# A minibinder against streptococcal ATP synthase subunit delta

We began with a helical minibinder of 71 residues, set against ATP synthase subunit delta from Streptococcus.

The target sequence: MTNLIEQYAKALTAVAMENDCVETIDQEVSSLLQLMRDNKMADYLSSLAFSQEDKAGLVRLLQESSSAYLKNFLEVILQNKREAYLLPILEMVLERLARARQVFDVSVISASPLSASQKENMLRVAREKFAIDTRQLIETIDPTLIGGFVLKANNQIIDTSIRRQLQDFKTNLK

The starting binder: DDDDDDDEKRYFSLYKLLSRQLRRRFPGNEEIQRKFAKAYEEAYEENPKDILYFMKALLSAYKKLEKEAKQ

Modelled complex:
Amino acid sequence: MTNLIEQYAKALTAVAMENDCVETIDQEVSSLLQLMRDNKMADYLSSLAFSQEDKAGLVRLLQESSSAYLKNFLEVILQNKREAYLLPILEMVLERLARARQVFDVSVISASPLSASQKENMLRVAREKFAIDTRQLIETIDPTLIGGFVLKANNQIIDTSIRRQLQDFKTNLK
Amino acid sequence: DDDDDDDEKRYFSLYKLLSRQLRRRFPGNEEIQRKFAKAYEEAYEENPKDILYFMKALLSAYKKLEKEAKQ
Repeated sequence: MTNLIEQYAKALTAVAMENDCVETIDQEVSSLLQLMRDNKMADYLSSLAFSQEDKAGLVRLLQESSSAYLKNFLEVILQNKREAYLLPILEMVLERLARARQVFDVSVISASPLSASQKENMLRVAREKFAIDTRQLIETIDPTLIGGFVLKANNQIIDTSIRRQLQDFKTNLK
Repeated sequence: DDDDDDDEKRYFSLYKLLSRQLRRRFPGNEEIQRKFAKAYEEAYEENPKDILYFMKALLSAYKKLEKEAKQ
């Protein structure tokens, strides 16, 4: 049961991240959770007194204000008859999205190893330039850069390498 | 009882949600709004202390009115 809840929450979290709609899904799931808690909808969905058709009616009502990604997710919940777990699944989605949104791994590629202070400076630059929170720096050494660095996180890139500057010069000549 | 006040807020909150959905989907249809308000009163009278059966009754009424309005 706990593993099942985690599997569904991980899937929706992954969809949100892969399609760059974390904020939208966060807002929609937060609204659904408030609505479900205010009206004891989790109790309705877990009750043996109501048919699958009754419960599907409620879940499809929740789809009315949902983006396509969340609509599809809710329909999968119904197809797999997991509506009794919908509340804890959505709670875990919010926890996973909050953690992911607040913390990114930062990739740095440099020509030579960075000192501890240089690594912390790279994380600070990533936080400021990419507007993210950071967890760790993943360092890769690539001597072909000649000099400078490549910093990547949150689908953003800063490339100050001399190799890139030479390539830019070559491209501009053509 | 404190629970009685909380139940009344929950009943009305669900009614407002569904009423808003009907207004969004069928703007200007005051007949559907009147019918749904009456369905709310009937569902509450039938299920004054059982929010789950109230919810079932109200959702059933919503679905019926939705189908009638789509003809």

Every structure and binding outcome here was predicted by computer, and none was measured in an experiment.

The binder presented its first and third helices to a mostly helical surface. Helix 1 ran from target D38, N39 and K40, past the hydrophobic L35 and L61, to E64. Helix 3 covered target M41, Y44, F50 and L58, and formed salt bridges with target E53 and D54.

Each mutant was made from the best binder so far, the incumbent, and compared with it. Mutated positions always belong to the binder.

## The charged rim and the middle of helix 1

The first mutant combined R to E at position 10 with K to N at position 63. R10 had rested against target D38 and K40, close to the lysine's like charge, and K63 had formed a salt bridge with target E53. This sequence was predicted to bind more loosely, so we kept the starting design. No reliable bound structure emerged. E10 may have traded repulsion from target K40 for repulsion from target D38, or the lost salt bridge may have mattered.

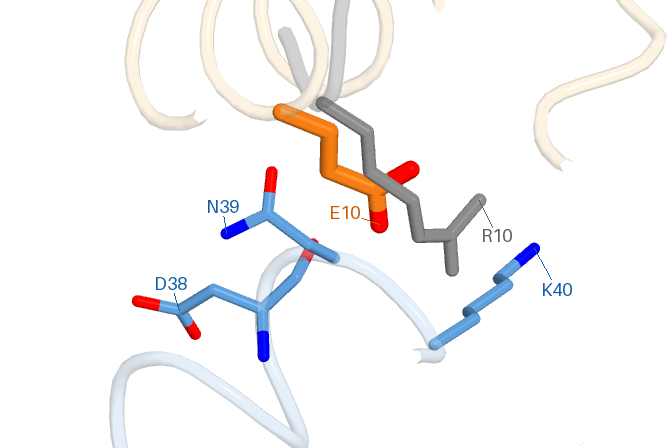
R to E at position 10, with the old side chain in gray, the new one in orange, and target D38, N39 and K40 in blue. In every panel, a dashed line is a polar contact in that particular model; the text counts only contacts that most of the models share.

Next came L to F at position 14, where the leucine had touched target N39. Predicted binding improved, and this mutant became the incumbent. F14 kept that contact, added a backbone hydrogen bond to target N39, and reached target M41 and L58. Binder S13 also gained a hydrogen bond to target N39. The larger ring probably filled hydrophobic space that leucine had left open.

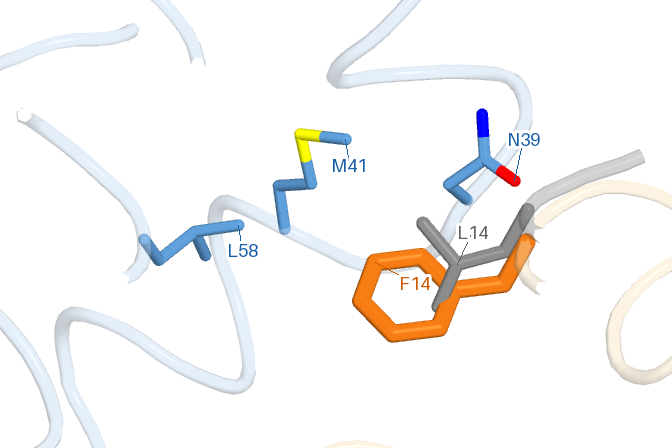
L to F at position 14, beside target N39, M41 and L58.

One turn along, we had L to H at position 18, whose leucine lay against target L61. The prediction placed this mutant far below the incumbent, and could not position it with confidence. Histidine's polar ring was presumably a poor partner for a leucine side chain, which offers no hydrogen bonds.

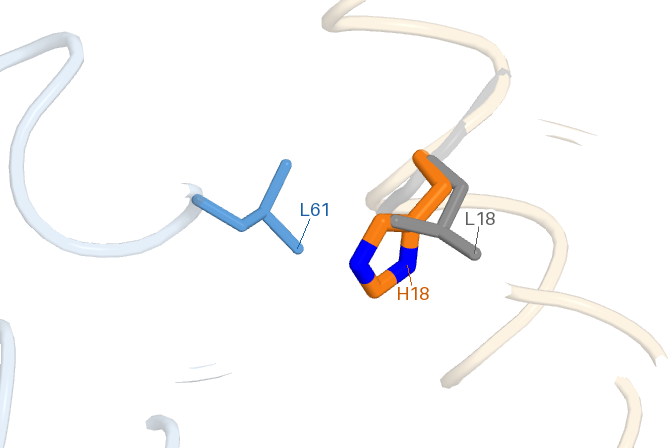
L to H at position 18 near target L61, with the mutant laid onto the earlier design's pose.

## Around target M41, Y44 and F50

On helix 3 came K to M at position 56. The lysine had stretched along target Y44 and F50 to a salt bridge with target D54. Compared with the incumbent, this binder showed a large loss of predicted affinity, and its placement was uncertain. Methionine retained a long, flexible chain, but its nonpolar end may have suited the neighbouring aspartate poorly.

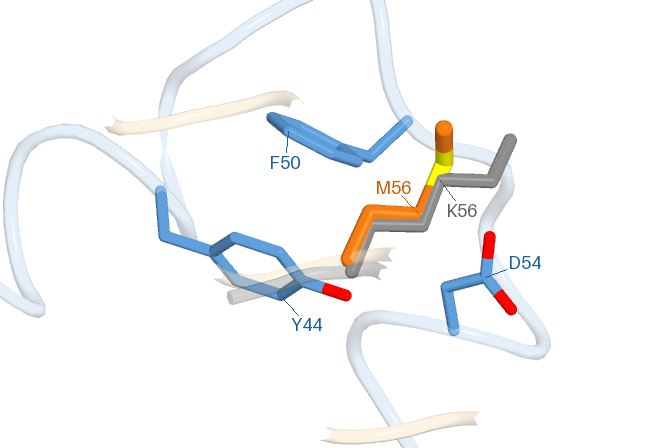
K to M at position 56, with target Y44, F50 and D54.

Then we had F to Y at position 14, adding a hydroxyl to the ring that met target N39, M41 and L58. The computed verdict was weaker binding, and F14 stayed. There was no dependable structure to inspect, but the hydroxyl may have crowded a nonpolar space or been buried without a partner.

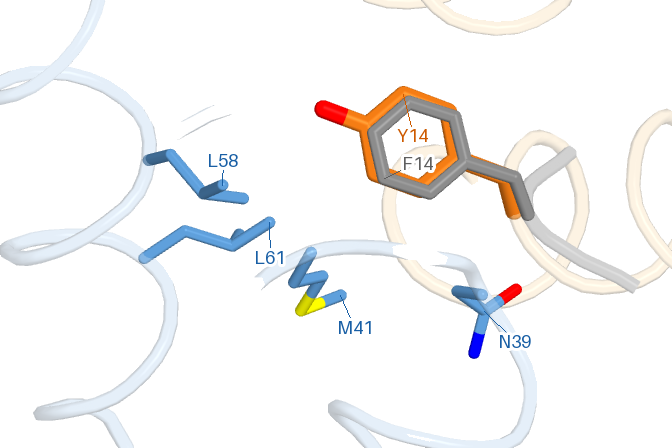
F to Y at position 14, among target N39, M41, L58 and L61.

With M to L at position 55, the mutation fell on a residue nestled against target K40, M41 and Y44. The resulting sequence was expected to hold the target more loosely, and its contacts could not be assigned. Both side chains are hydrophobic, so shape was the likelier cause: branched leucine lacks methionine's reach and flexibility.

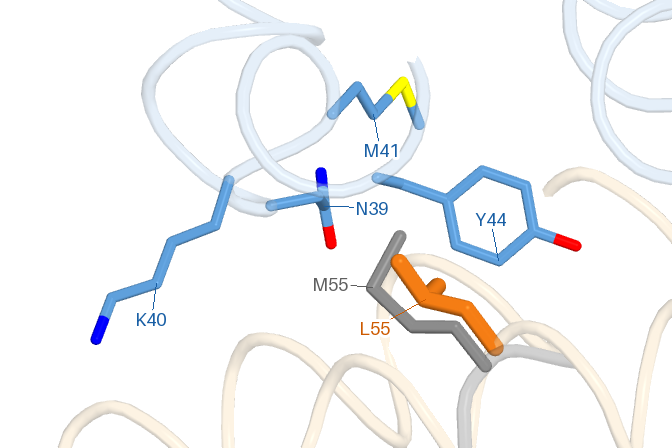
M to L at position 55, beside target N39, K40, M41 and Y44.

What about K to Y at position 56, again replacing the lysine that spanned target Y44, F50 and D54? Modelled binding was essentially unaffected, and the incumbent kept its place. Y56 touched target F50 and D54, without the salt bridge or the contact with target Y44. So a positive charge was apparently dispensable. Perhaps an aromatic ring with a polar tip compensated in a way methionine could not.

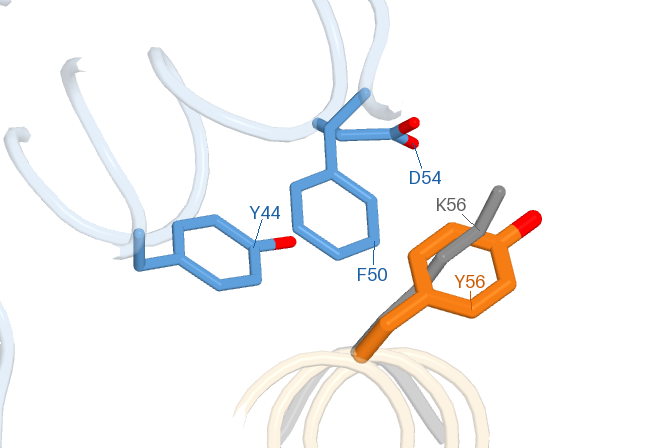
K to Y at position 56, with target Y44, F50 and D54.

## Target L61 and the acidic edges

Back on helix 1, L to N at position 18 replaced the leucine facing target L61. The calculation put this mutant far beneath the incumbent, with no convincing docked arrangement. Asparagine and histidine differ in size but are both polar, which suggested that this site needed a nonpolar surface.

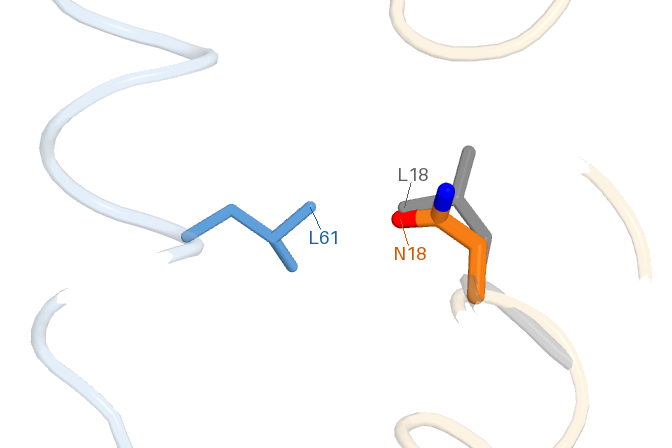
L to N at position 18 near target L61, with the mutant superimposed on the earlier design's pose.

The next mutation was R to K at position 25, where arginine had formed a salt bridge with target E64. Relative to the incumbent, this binder gained predicted affinity, and we carried it forward. K25 kept the bridge, while binder Y62 gained a hydrogen bond to the same glutamate. Lysine's smaller charged group may have made room for the tyrosine.

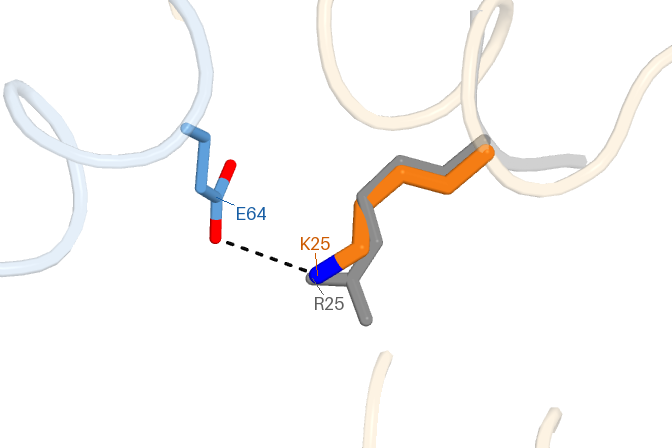
R to K at position 25, opposite target E64.

A double mutant followed: K to R at position 25 and K to R at position 56. K25 had paired with target E64, and K56 with target D54 while lying along target Y44 and F50. The computed call was much weaker binding, with no trustworthy pose, so both lysines stayed. Reverting position 25 presumably gave back the earlier gain, and the size of the drop suggested that arginine's broad head also fitted poorly at position 56.

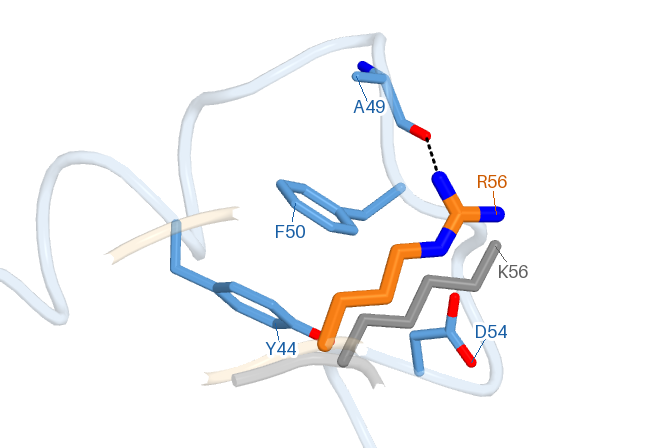
K to R at position 56, with target Y44, A49, F50 and D54.

## The patches at target L35 and F50

We then came to L to Y at position 17, where leucine had touched target L35. This sequence was predicted to bind more tightly and became the incumbent. Y17 kept that neighbour and reached target L61 as well, so its longer, flatter side chain probably covered more of the hydrophobic surface.

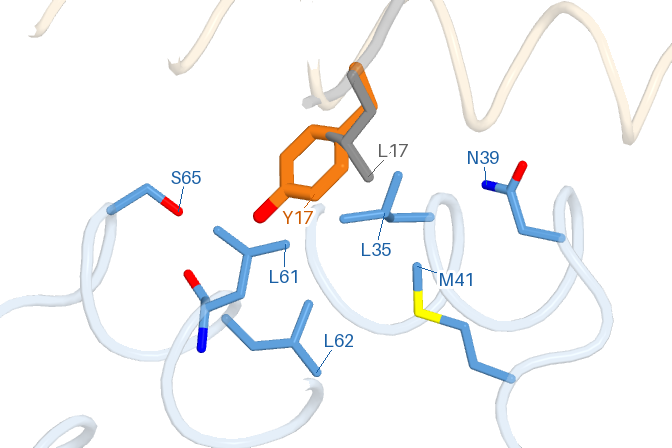
L to Y at position 17, with nearby target residues including L35, M41 and L61.

Another mutant paired R to Y at position 24 with L to I at position 52. R24 had only grazed target E64 and S65, whereas L52 sat against target D43, Y44 and F50. Predicted binding suffered badly, and the complex was too uncertain to read. Isoleucine branches closer to the backbone and may have fitted the aromatic patch poorly, though the new tyrosine could also have been responsible.

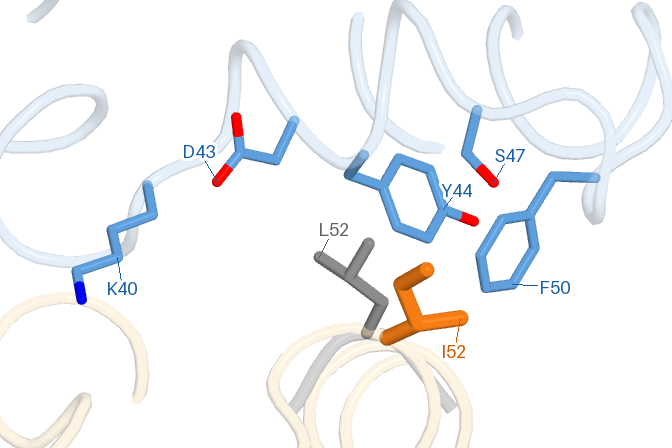
L to I at position 52, with nearby target residues including D43, Y44 and F50.

Then L to Q at position 18 arrived with L to V at position 52. L18 had met target L61, and L52 target D43, Y44 and F50. The prediction ranked the pair far below the incumbent and gave no secure placement. A polar residue at position 18 echoed earlier losses, so we could not tell what the shorter valine had cost.

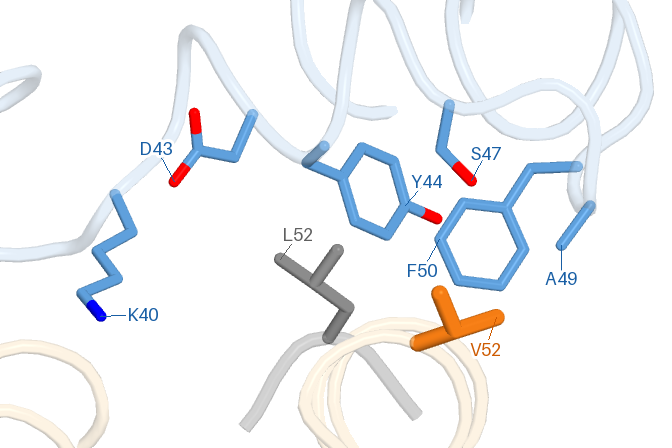
L to V at position 52 near target D43, Y44 and F50, with the mutant laid onto the earlier design's pose.

Next was Y to V at position 17, replacing the ring that spanned target L35 and L61. Against the incumbent, this binder showed a steep loss of computed affinity. V17 still touched target L35 but no longer met target L61. Valine is hydrophobic, so the likely problem was its short reach, perhaps together with its lower preference for helices.

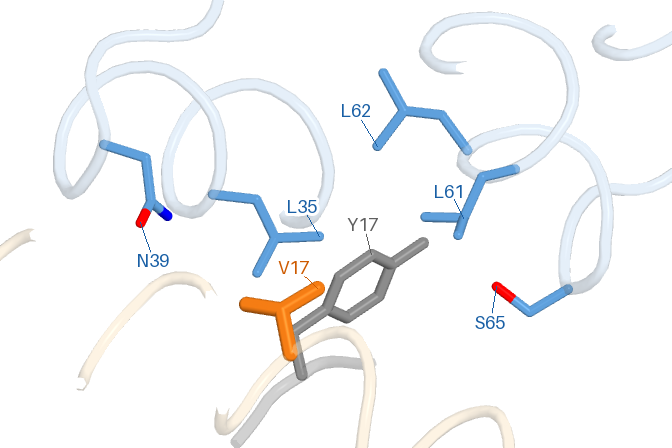
Y to V at position 17, with nearby target residues including L35 and L61.

We also had Y to L at position 17 together with L to A at position 52. Y17 had covered target L35 and L61, and L52 had leaned on target D43, Y44 and F50. The modelled verdict was greatly weakened binding, with no clear bound arrangement, and the incumbent stood. Leucine undid an earlier gain, and alanine probably added to the loss by leaving the aromatic patch uncovered.

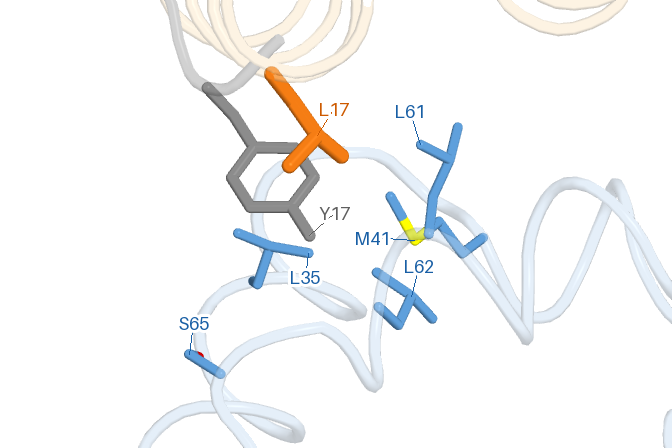
Y to L at position 17, with nearby target residues including L35, M41 and L61.

## The flanks of helix 1

Here R to Y at position 10 was combined with R to K at position 24. R10 had lain against target D38 and the like-charged K40, while R24 had just brushed target E64 and S65. This sequence was predicted to bind more tightly, and both mutations were kept. Y10 contacted target D38, N39 and K40, K24 made no lasting contact, and binder M55 picked up target K40 again. Replacing a repelling charge with a neutral ring was a plausible explanation, but neither mutation was tested alone.

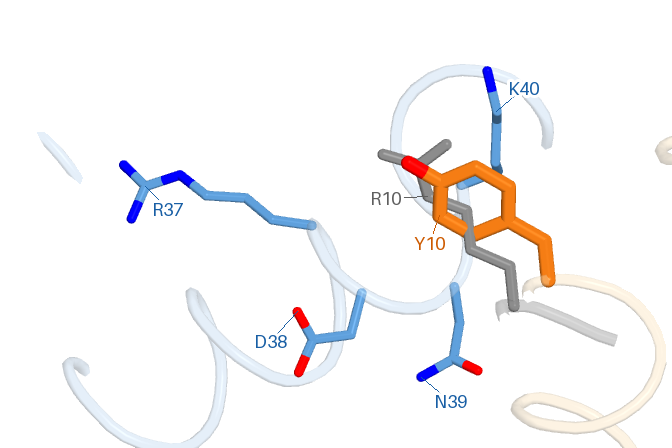
R to Y at position 10, beside target R37, D38, N39 and K40.

## The whole interface

That mutant was the best design overall, with predicted binding far better than at the start. It carried R to Y at position 10, L to F at position 14, L to Y at position 17, and R to K at positions 24 and 25.

The final binder: DDDDDDDEKYYFSFYKYLSRQLRKKFPGNEEIQRKFAKAYEEAYEENPKDILYFMKALLSAYKKLEKEAKQ

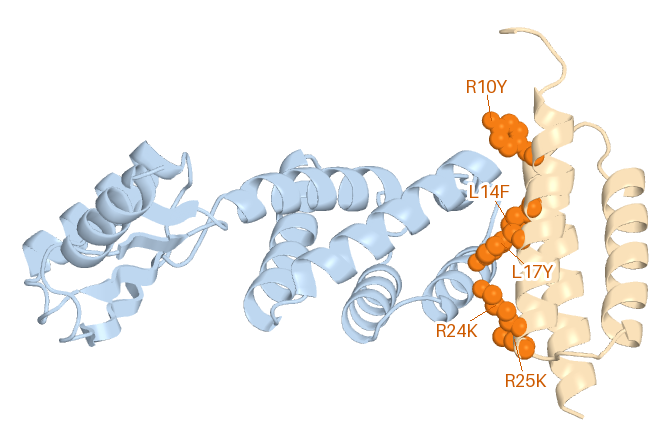
The final complex, with the target in pale blue, the binder in pale orange, and side chains that differ from the start as orange spheres.

So what did this target want? On binder helix 1, the predictions favored substantial side chains over target L35, M41, L58 and L61: phenylalanine at position 14, tyrosine at 17 and leucine at 18. At the edges they favored lysine at 25, opposite target E64, and less certainly tyrosine at 10, beside target D38 and K40.

On binder helix 3, they favored keeping leucine at 52 and methionine at 55 against target Y44. Position 56 seemed to need a long side chain with a polar tip near target D54, and lysine and tyrosine served about equally.

The predictions argued against polar residues at binder position 18, an added hydroxyl at 14, valine at 17, leucine at 55 and methionine at 56. Arginine at 56, replacements for leucine at 52, and glutamate at 10 with asparagine at 63 also looked unfavorable, though that evidence came only from double mutants.